# Reshaping a minibinder for a bacterial YCII-related protein

The surface this binder covers is mostly helical, with a few loop residues at its edges. It belongs to a bacterial YCII-related domain-containing protein, and it mixes aromatic rings, small nonpolar side chains, amides and negatively charged glutamates.

The target sequence is: MAHFFVLDIIYTQGAEAVDPYLEAHRQYLTHHYKNGRFLASGRKDPRTGGIIIAVGARNEISEVVTEDPFVVNGVAKYTITEFIPTMTSPHLENYRENL

The starting design, an 87-residue minibinder, is: SEEESESDEPDDPEEVAALVARFEELAAQIRALAAELGGDSTRLEEAIQRRLNLIQKRARRGRLKLWFLGAAIASSEADLKMLEAKR

Predicted starting complex, target first:
Amino acid sequence: MAHFFVLDIIYTQGAEAVDPYLEAHRQYLTHHYKNGRFLASGRKDPRTGGIIIAVGARNEISEVVTEDPFVVNGVAKYTITEFIPTMTSPHLENYRENL
Amino acid sequence: SEEESESDEPDDPEEVAALVARFEELAAQIRALAAELGGDSTRLEEAIQRRLNLIQKRARRGRLKLWFLGAAIASSEADLKMLEAKR
Repeated sequence: MAHFFVLDIIYTQGAEAVDPYLEAHRQYLTHHYKNGRFLASGRKDPRTGGIIIAVGARNEISEVVTEDPFVVNGVAKYTITEFIPTMTSPHLENYRENL
Repeated sequence: SEEESESDEPDDPEEVAALVARFEELAAQIRALAAELGGDSTRLEEAIQRRLNLIQKRARRGRLKLWFLGAAIASSEADLKMLEAKR
């Protein structure tokens, strides 16, 4: 069973602390875009963290967040919000669930 | 043509071993330069150990992938670059 997730990244040591790990973080993002787990992501304004929109099962997504180099290197943490995509734009119709 | 699908199949063991060796080489360089500079290296040592623990955990589970090693290498290269800037 696959749901949508808002992955809320919170920088825990300030934005400057994540800058050295941006390349590693991009490799992590690229991998999960390629495997279809990540649909979109971006930086918050103000720059206190980022947001990833993901799809999958909760147990899989929980493991995926631990792989982020920001988490591995102790400069960010995640909050995970799961939701059922009962309505979507046409581009995301394949993910829509009838309840 | 390129492999398009994401797979749980193991990567080539020789490529995996090469990236593990590269990570270990970077860890040694970080430790050596940190010792040369003489400052507090607790954060760097903790980061190296976290990367190594995750690499070992994934290897035991048969899930050590090249992308994960690449990310650990990039993180270690960033640490080394920051140390080199202090020299």

The binder meets the target mainly through its arginine-rich second helix and its third helix, which lies along the target from P20 to H31. All structures and binding effects here are computed predictions, not laboratory measurements. Each trial makes substitutions in the current lead, the best binder so far, and is compared with it.

## Trial 1: R to V at position 58, D to Y at position 79

This variant is predicted to bind far less strongly, so the starting design stays. Binder R58 forms a salt bridge with target E67, and binder D79 hydrogen-bonds to target Y21. Valine cannot pair with a charge, and tyrosine is much bulkier than aspartate. Either could be responsible, but the variant has no reliable bound structure to inspect.

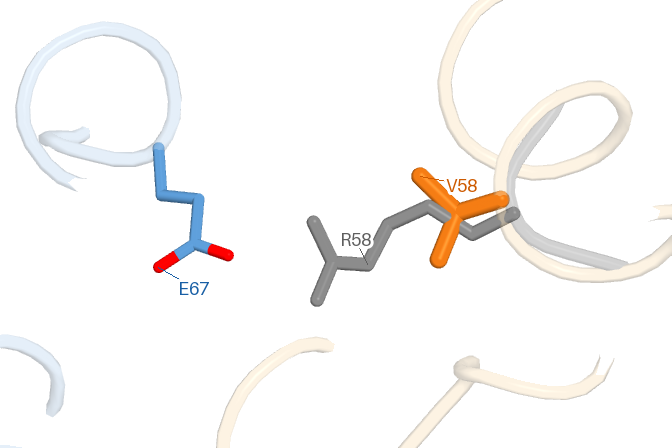
R to V at position 58, overlaid on the earlier pose, with the old side chain gray, the new one orange and target E67 blue. The close-ups each come from a single predicted structure, whose polar contacts are dashed; the discussion ignores those that don't recur across predictions.

## Trial 2: G to Q at position 70, S to V at position 75

Against the current lead, modelled binding is far worse, and the pair is dropped. Binder G70 only grazes target Q27, while binder S75 rests against target Y21 and hydrogen-bonds to N73. Valine lacks the hydroxyl for that bond, and glutamine adds bulk near the target. Both explanations are inferences, since the variant cannot be placed with confidence.

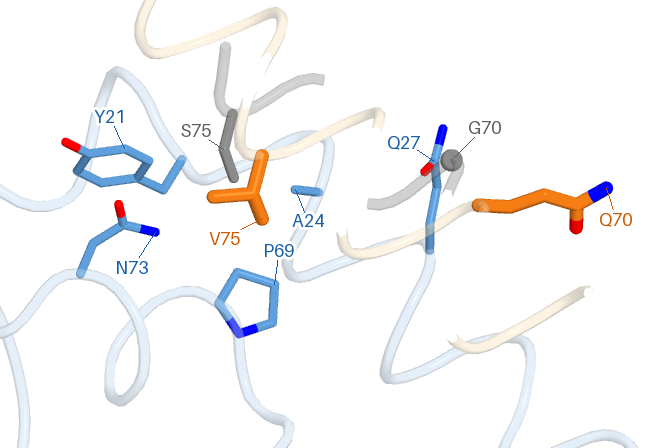
S to V at position 75 and G to Q at position 70, with target Y21, A24, Q27, P69 and N73.

## Trial 3: A to G at position 47

The predicted effect is favorable for binding, and the variant becomes the current lead. Binder A47, in the second helix, just brushes target N73, and glycine makes no lasting contact. Removing the methyl group might give neighbouring side chains room to settle, but the contacts do not explain the gain.

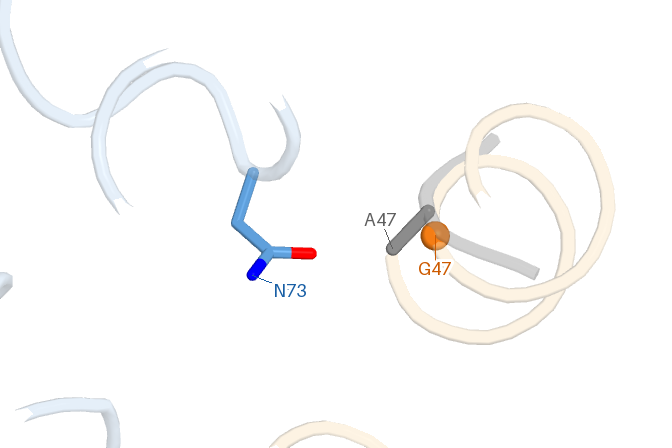
A to G at position 47, with target N73.

## Trial 4: I to L at position 48

This variant is expected to bind about as strongly as the current lead and is not kept. Neither side chain holds a contact with the target from this spot in the second helix. The two are equally sized and hydrophobic, differing in where they branch.

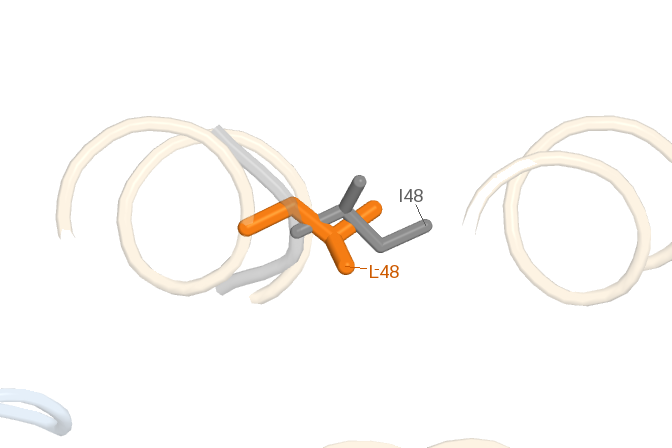
I to L at position 48, with no target residue near enough to draw.

## Trial 5: R to L at position 63

Computed binding comes out worse, so arginine stays. From the loop between the second and third helices, binder R63 makes a salt bridge with target E63. Leucine is shorter and uncharged and finds no steady partner, making the lost charge pair the likely cost.

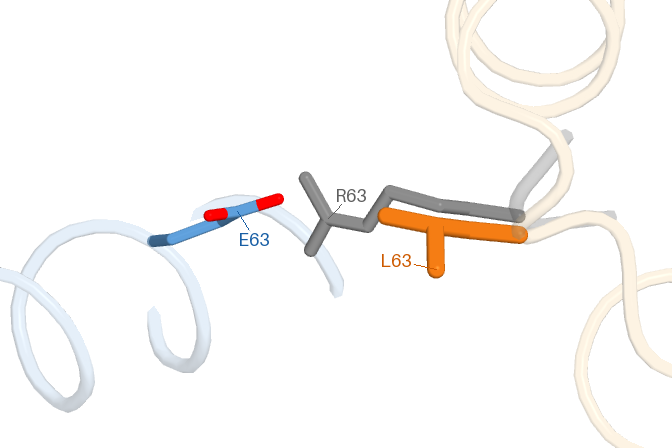
R to L at binder position 63, with target E63.

## Trial 6: K to P at position 65, F to L at position 68

The modelled effect on binding is favorable, and both substitutions join G47 in the current lead. Binder position 65, in the loop, stays clear of the target before and after. Binder F68 leans on target E67, a contact leucine gives up. Binder L54 also loses its packing against target V72, as does binder R58 against target E67.

Those losses do not explain an improvement. Proline may stiffen the loop, or leucine may fit the third helix better, but neither is tested alone.

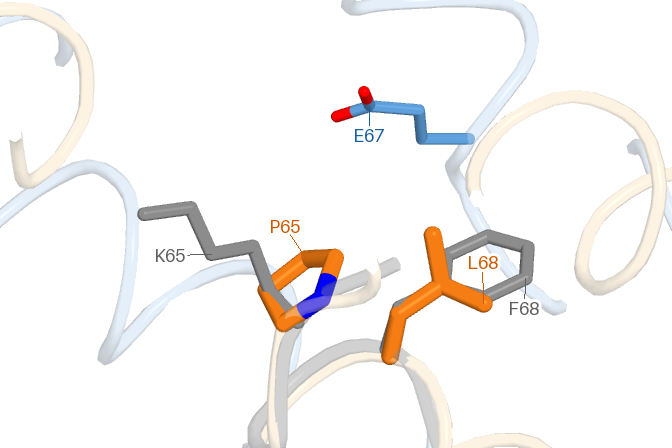
F to L at position 68 and K to P at position 65, with target E67.

## Trial 7: E to F at position 2, S to N at position 75

The prediction is much weaker binding, and the current lead stands. Binder E2, in the N-terminal tail, has no regular target partner, whereas binder S75 sits against target Y21 and N73. Asparagine can hydrogen-bond but may be too large for serine's place. With no dependable complex and a second substitution present, that remains a guess.

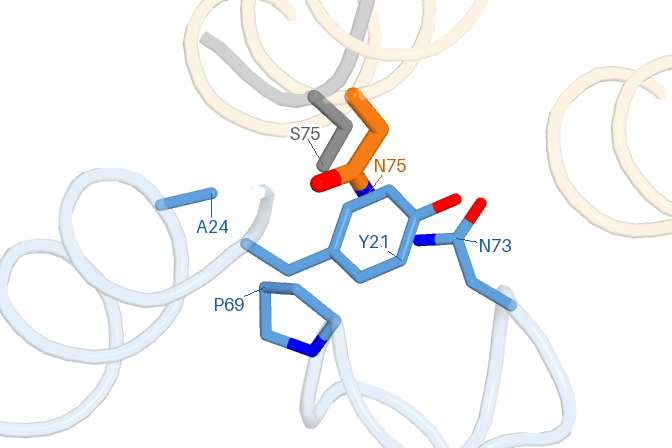
S to N at position 75, with target Y21, A24, P69 and N73.

## Trial 8: E to D at position 6

Predicted binding is judged roughly equivalent, so glutamate stays. In the current lead, binder E6 lies near target E67, another negative charge. The shorter aspartate has no persistent target contact, and the lack of benefit suggests that any repulsion is minor.

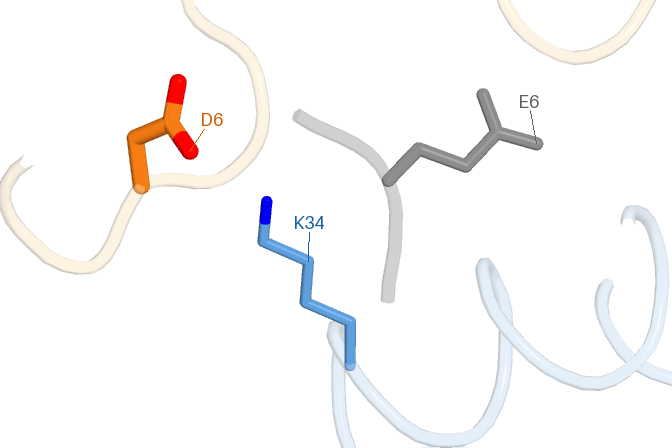
E to D at position 6, with target K34 and the old binder overlaid on the new pose.

## Trial 9: E to S at position 4

The computed effect is about neutral for binding, and the substitution is left behind. Serine removes a negative charge from the binder's acidic tail, but neither it nor the original glutamate steadily engages the target.

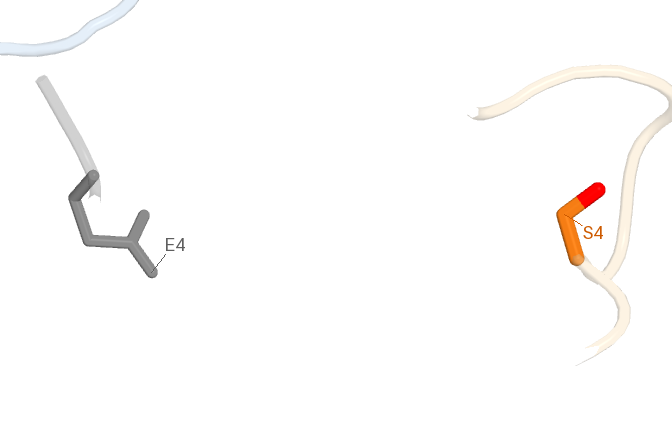
E to S at position 4, with the old binder overlaid on the new pose and no target residue in range.

## Trial 10: R to F at position 51, G to S at position 70

This variant is predicted to bind far less strongly and is discarded. Binder R51 hydrogen-bonds to target N73, while phenylalanine lies against target P69 and V72 instead. Binder position 70 skims target Q27 as either glycine or serine.

New contacts appear elsewhere: binder L54 and D79 nestle against target E67 and Y21 respectively, and binder K57 forms a salt bridge with target E63. The lost hydrogen bond is a plausible cause of the decline, though this pair cannot establish it.

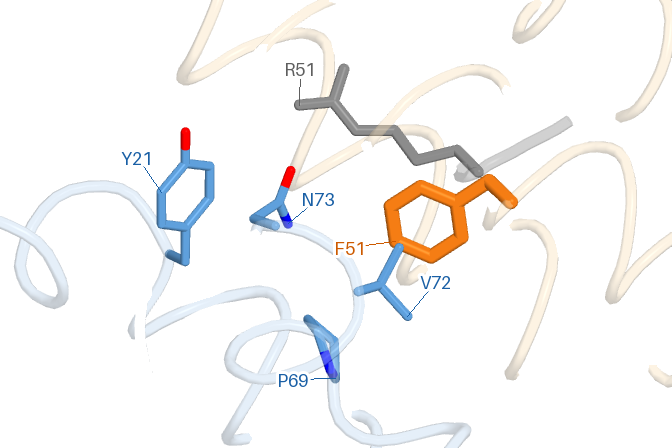
R to F at position 51, with target Y21, P69, V72 and N73.

## Trial 11: R to I at position 50, D to W at position 79

Modelled binding is far worse than that of the current lead, which stays. Binder R50 lies against target V72 and hydrogen-bonds to the backbone of V71 and V72, bonds that isoleucine's side chain cannot make. Tryptophan puts a large ring system where binder D79 bonds to target Y21. No trustworthy bound arrangement emerges, and either substitution could be the cause.

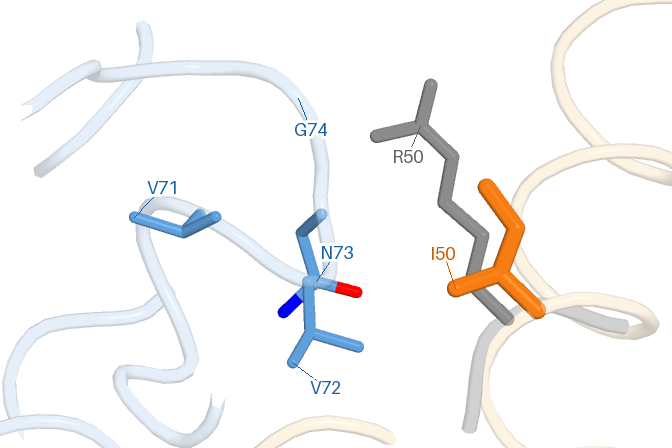
R to I at position 50, overlaid on the earlier pose, with target V71, V72, N73 and G74.

## Trial 12: E to F at position 6

The expected effect on binding is close to neutral, and the current lead is unchanged. Phenylalanine removes the like charge near target E67 but gains no stable contact. With glutamate, aspartate and phenylalanine faring alike, this tail position appears to contribute little.

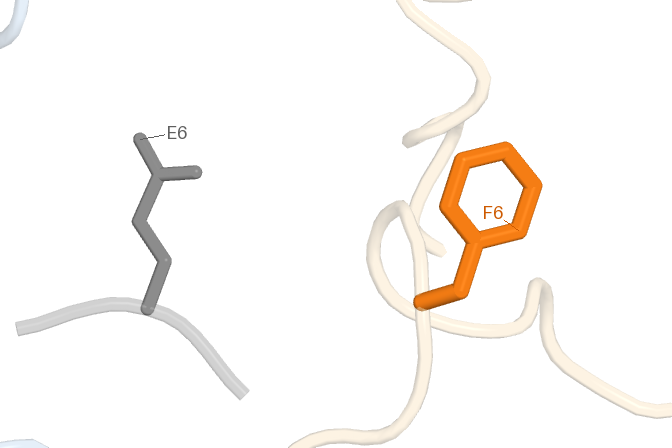
E to F at position 6, with the old binder overlaid on the new pose and no target residue close enough to show.

## Trial 13: R to F at position 51

This substitution alone is predicted to weaken binding greatly, so R51 stays. Phenylalanine again trades the hydrogen bond to target N73 for nonpolar contact with P69 and V72. Binder L54 again meets target E67, and binder K57 pairs with target E63.

The large loss therefore does not require serine at position 70. Arginine's long, hydrogen-bonding side chain apparently suits this site much better than an aromatic ring, despite the added contacts.

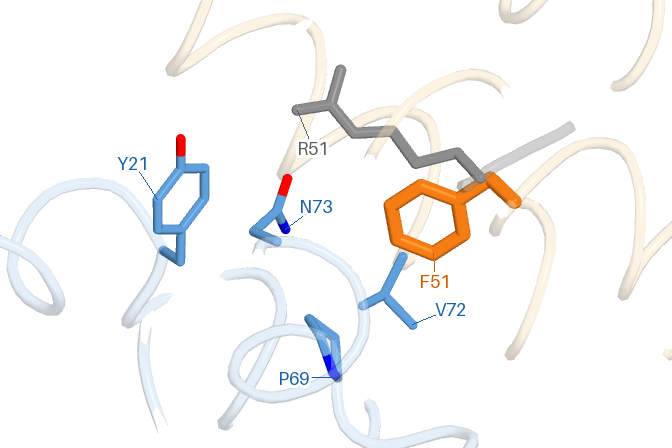
R to F at position 51, shown with target Y21, P69, V72 and N73.

## Trial 14: I to M at position 55, D to T at position 79

Computed binding is judged far worse, and neither substitution is kept. Binder position 55 has no sustained target contact in either form, and threonine at 79 retains the hydrogen bond to target Y21. The contacts leave the loss unexplained. Aspartate's charge may matter, or methionine may disturb the binder's own packing.

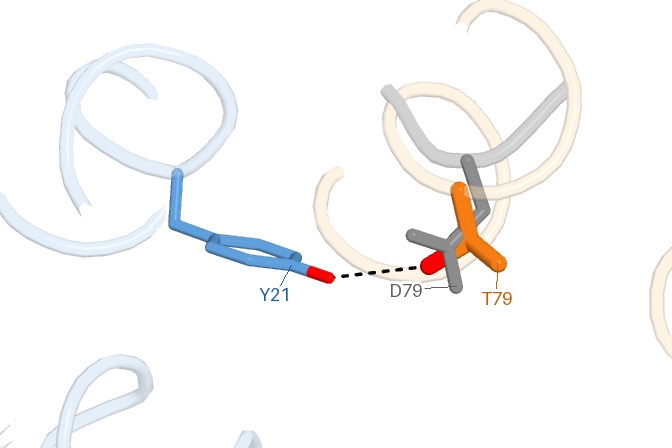
D to T at position 79, with target Y21.

## Trial 15: I to L at position 48

The predicted effect is favorable for binding, and L48 enters the current lead. It still makes no steady target contact, but binder L54 now settles against target E67 while binder W67 loses its contact there.

The same substitution is about neutral in trial 4, before the binder has P65 and L68. Its value seems to depend on that background, perhaps through a small adjustment in how the helices fit together.

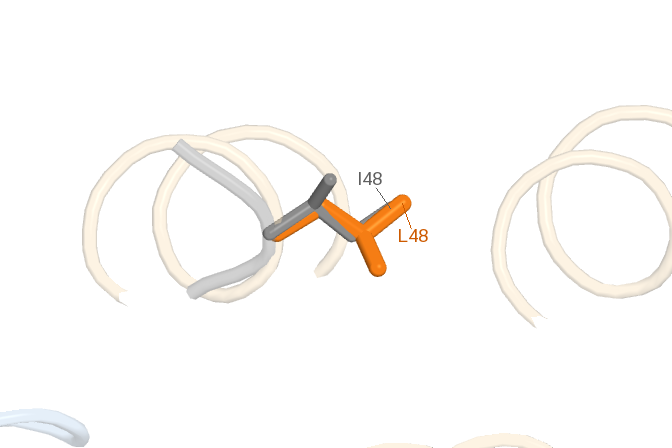
I to L at position 48, with no target residue within drawing range.

## Trial 16: A to Y at position 71, A to V at position 78

This variant is expected to bind far less strongly and is set aside. Binder A71 sits against target A24 and makes a backbone hydrogen bond to Q27, while binder A78 tucks against target P20 and Y21. Alanine lets a helix approach closely, so larger side chains could push it away. The variant yields no convincing complex, and the two effects cannot be separated.

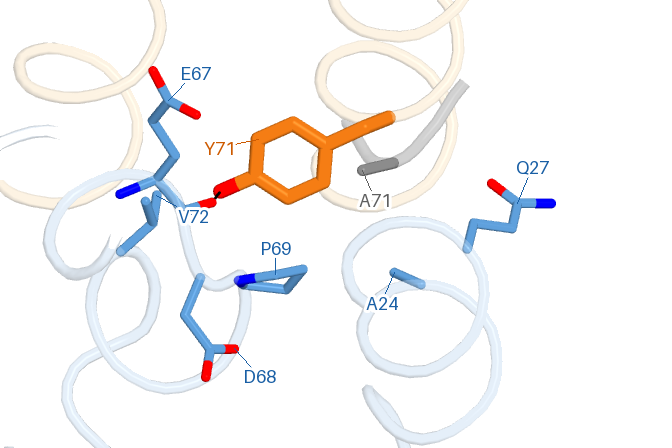
A to Y at position 71, with target A24, Q27, E67, D68, P69 and V72.

## The resulting design

The best design overall is the one from trial 15. It carries A to G at position 47, I to L at position 48, K to P at position 65 and F to L at position 68. Its predicted binding is far better than the starting design's, and its interface is modelled with confidence, although none of the four new residues steadily touches the target.

Its sequence is: SEEESESDEPDDPEEVAALVARFEELAAQIRALAAELGGDSTRLEEGLQRRLNLIQKRARRGRLPLWLLGAAIASSEADLKMLEAKR

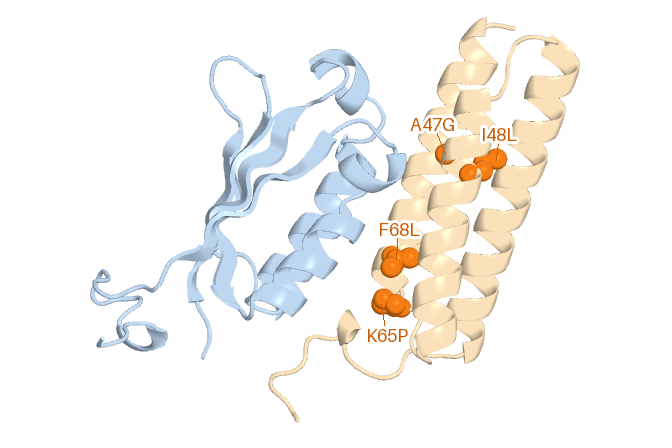
The whole final complex, with the target pale blue, the binder pale orange and side chains that differ from the start as orange spheres.

## What this target wants from a binder

Along the binder's second helix, the predictions favor arginines. The clearest case is R51, which hydrogen-bonds to target N73. Binder R58 and R61 form salt bridges with target E67 and E63, while binder R43 bonds to target Y21 and binder R50 lies against target V72. In the adjoining loop, arginine is preferred to leucine at position 63, although its salt bridge is absent from the final interface.

Along the third helix, the favored design keeps small residues facing target P20, Y21 and A24: alanine at 71, 74 and 78, and serine at 75, which also bonds to target N73. Larger residues flank them, with binder W67 against target Y28 and H31, binder D79 bonded to target Y21, and binder M82 on target P20. The evidence for positions 50, 58, 71, 75, 78 and 79 comes from paired substitutions, and positions 43, 61, 67, 74 and 82 are never varied.

The predictions argue against replacing interface arginines with hydrophobic residues and, less directly, against enlarging the small residues of the third helix or replacing D79. Substitutions at tail positions 4 and 6 make little difference. What they favor is keeping the polar contacts and the close helix fit while adjusting the residues just beside the interface.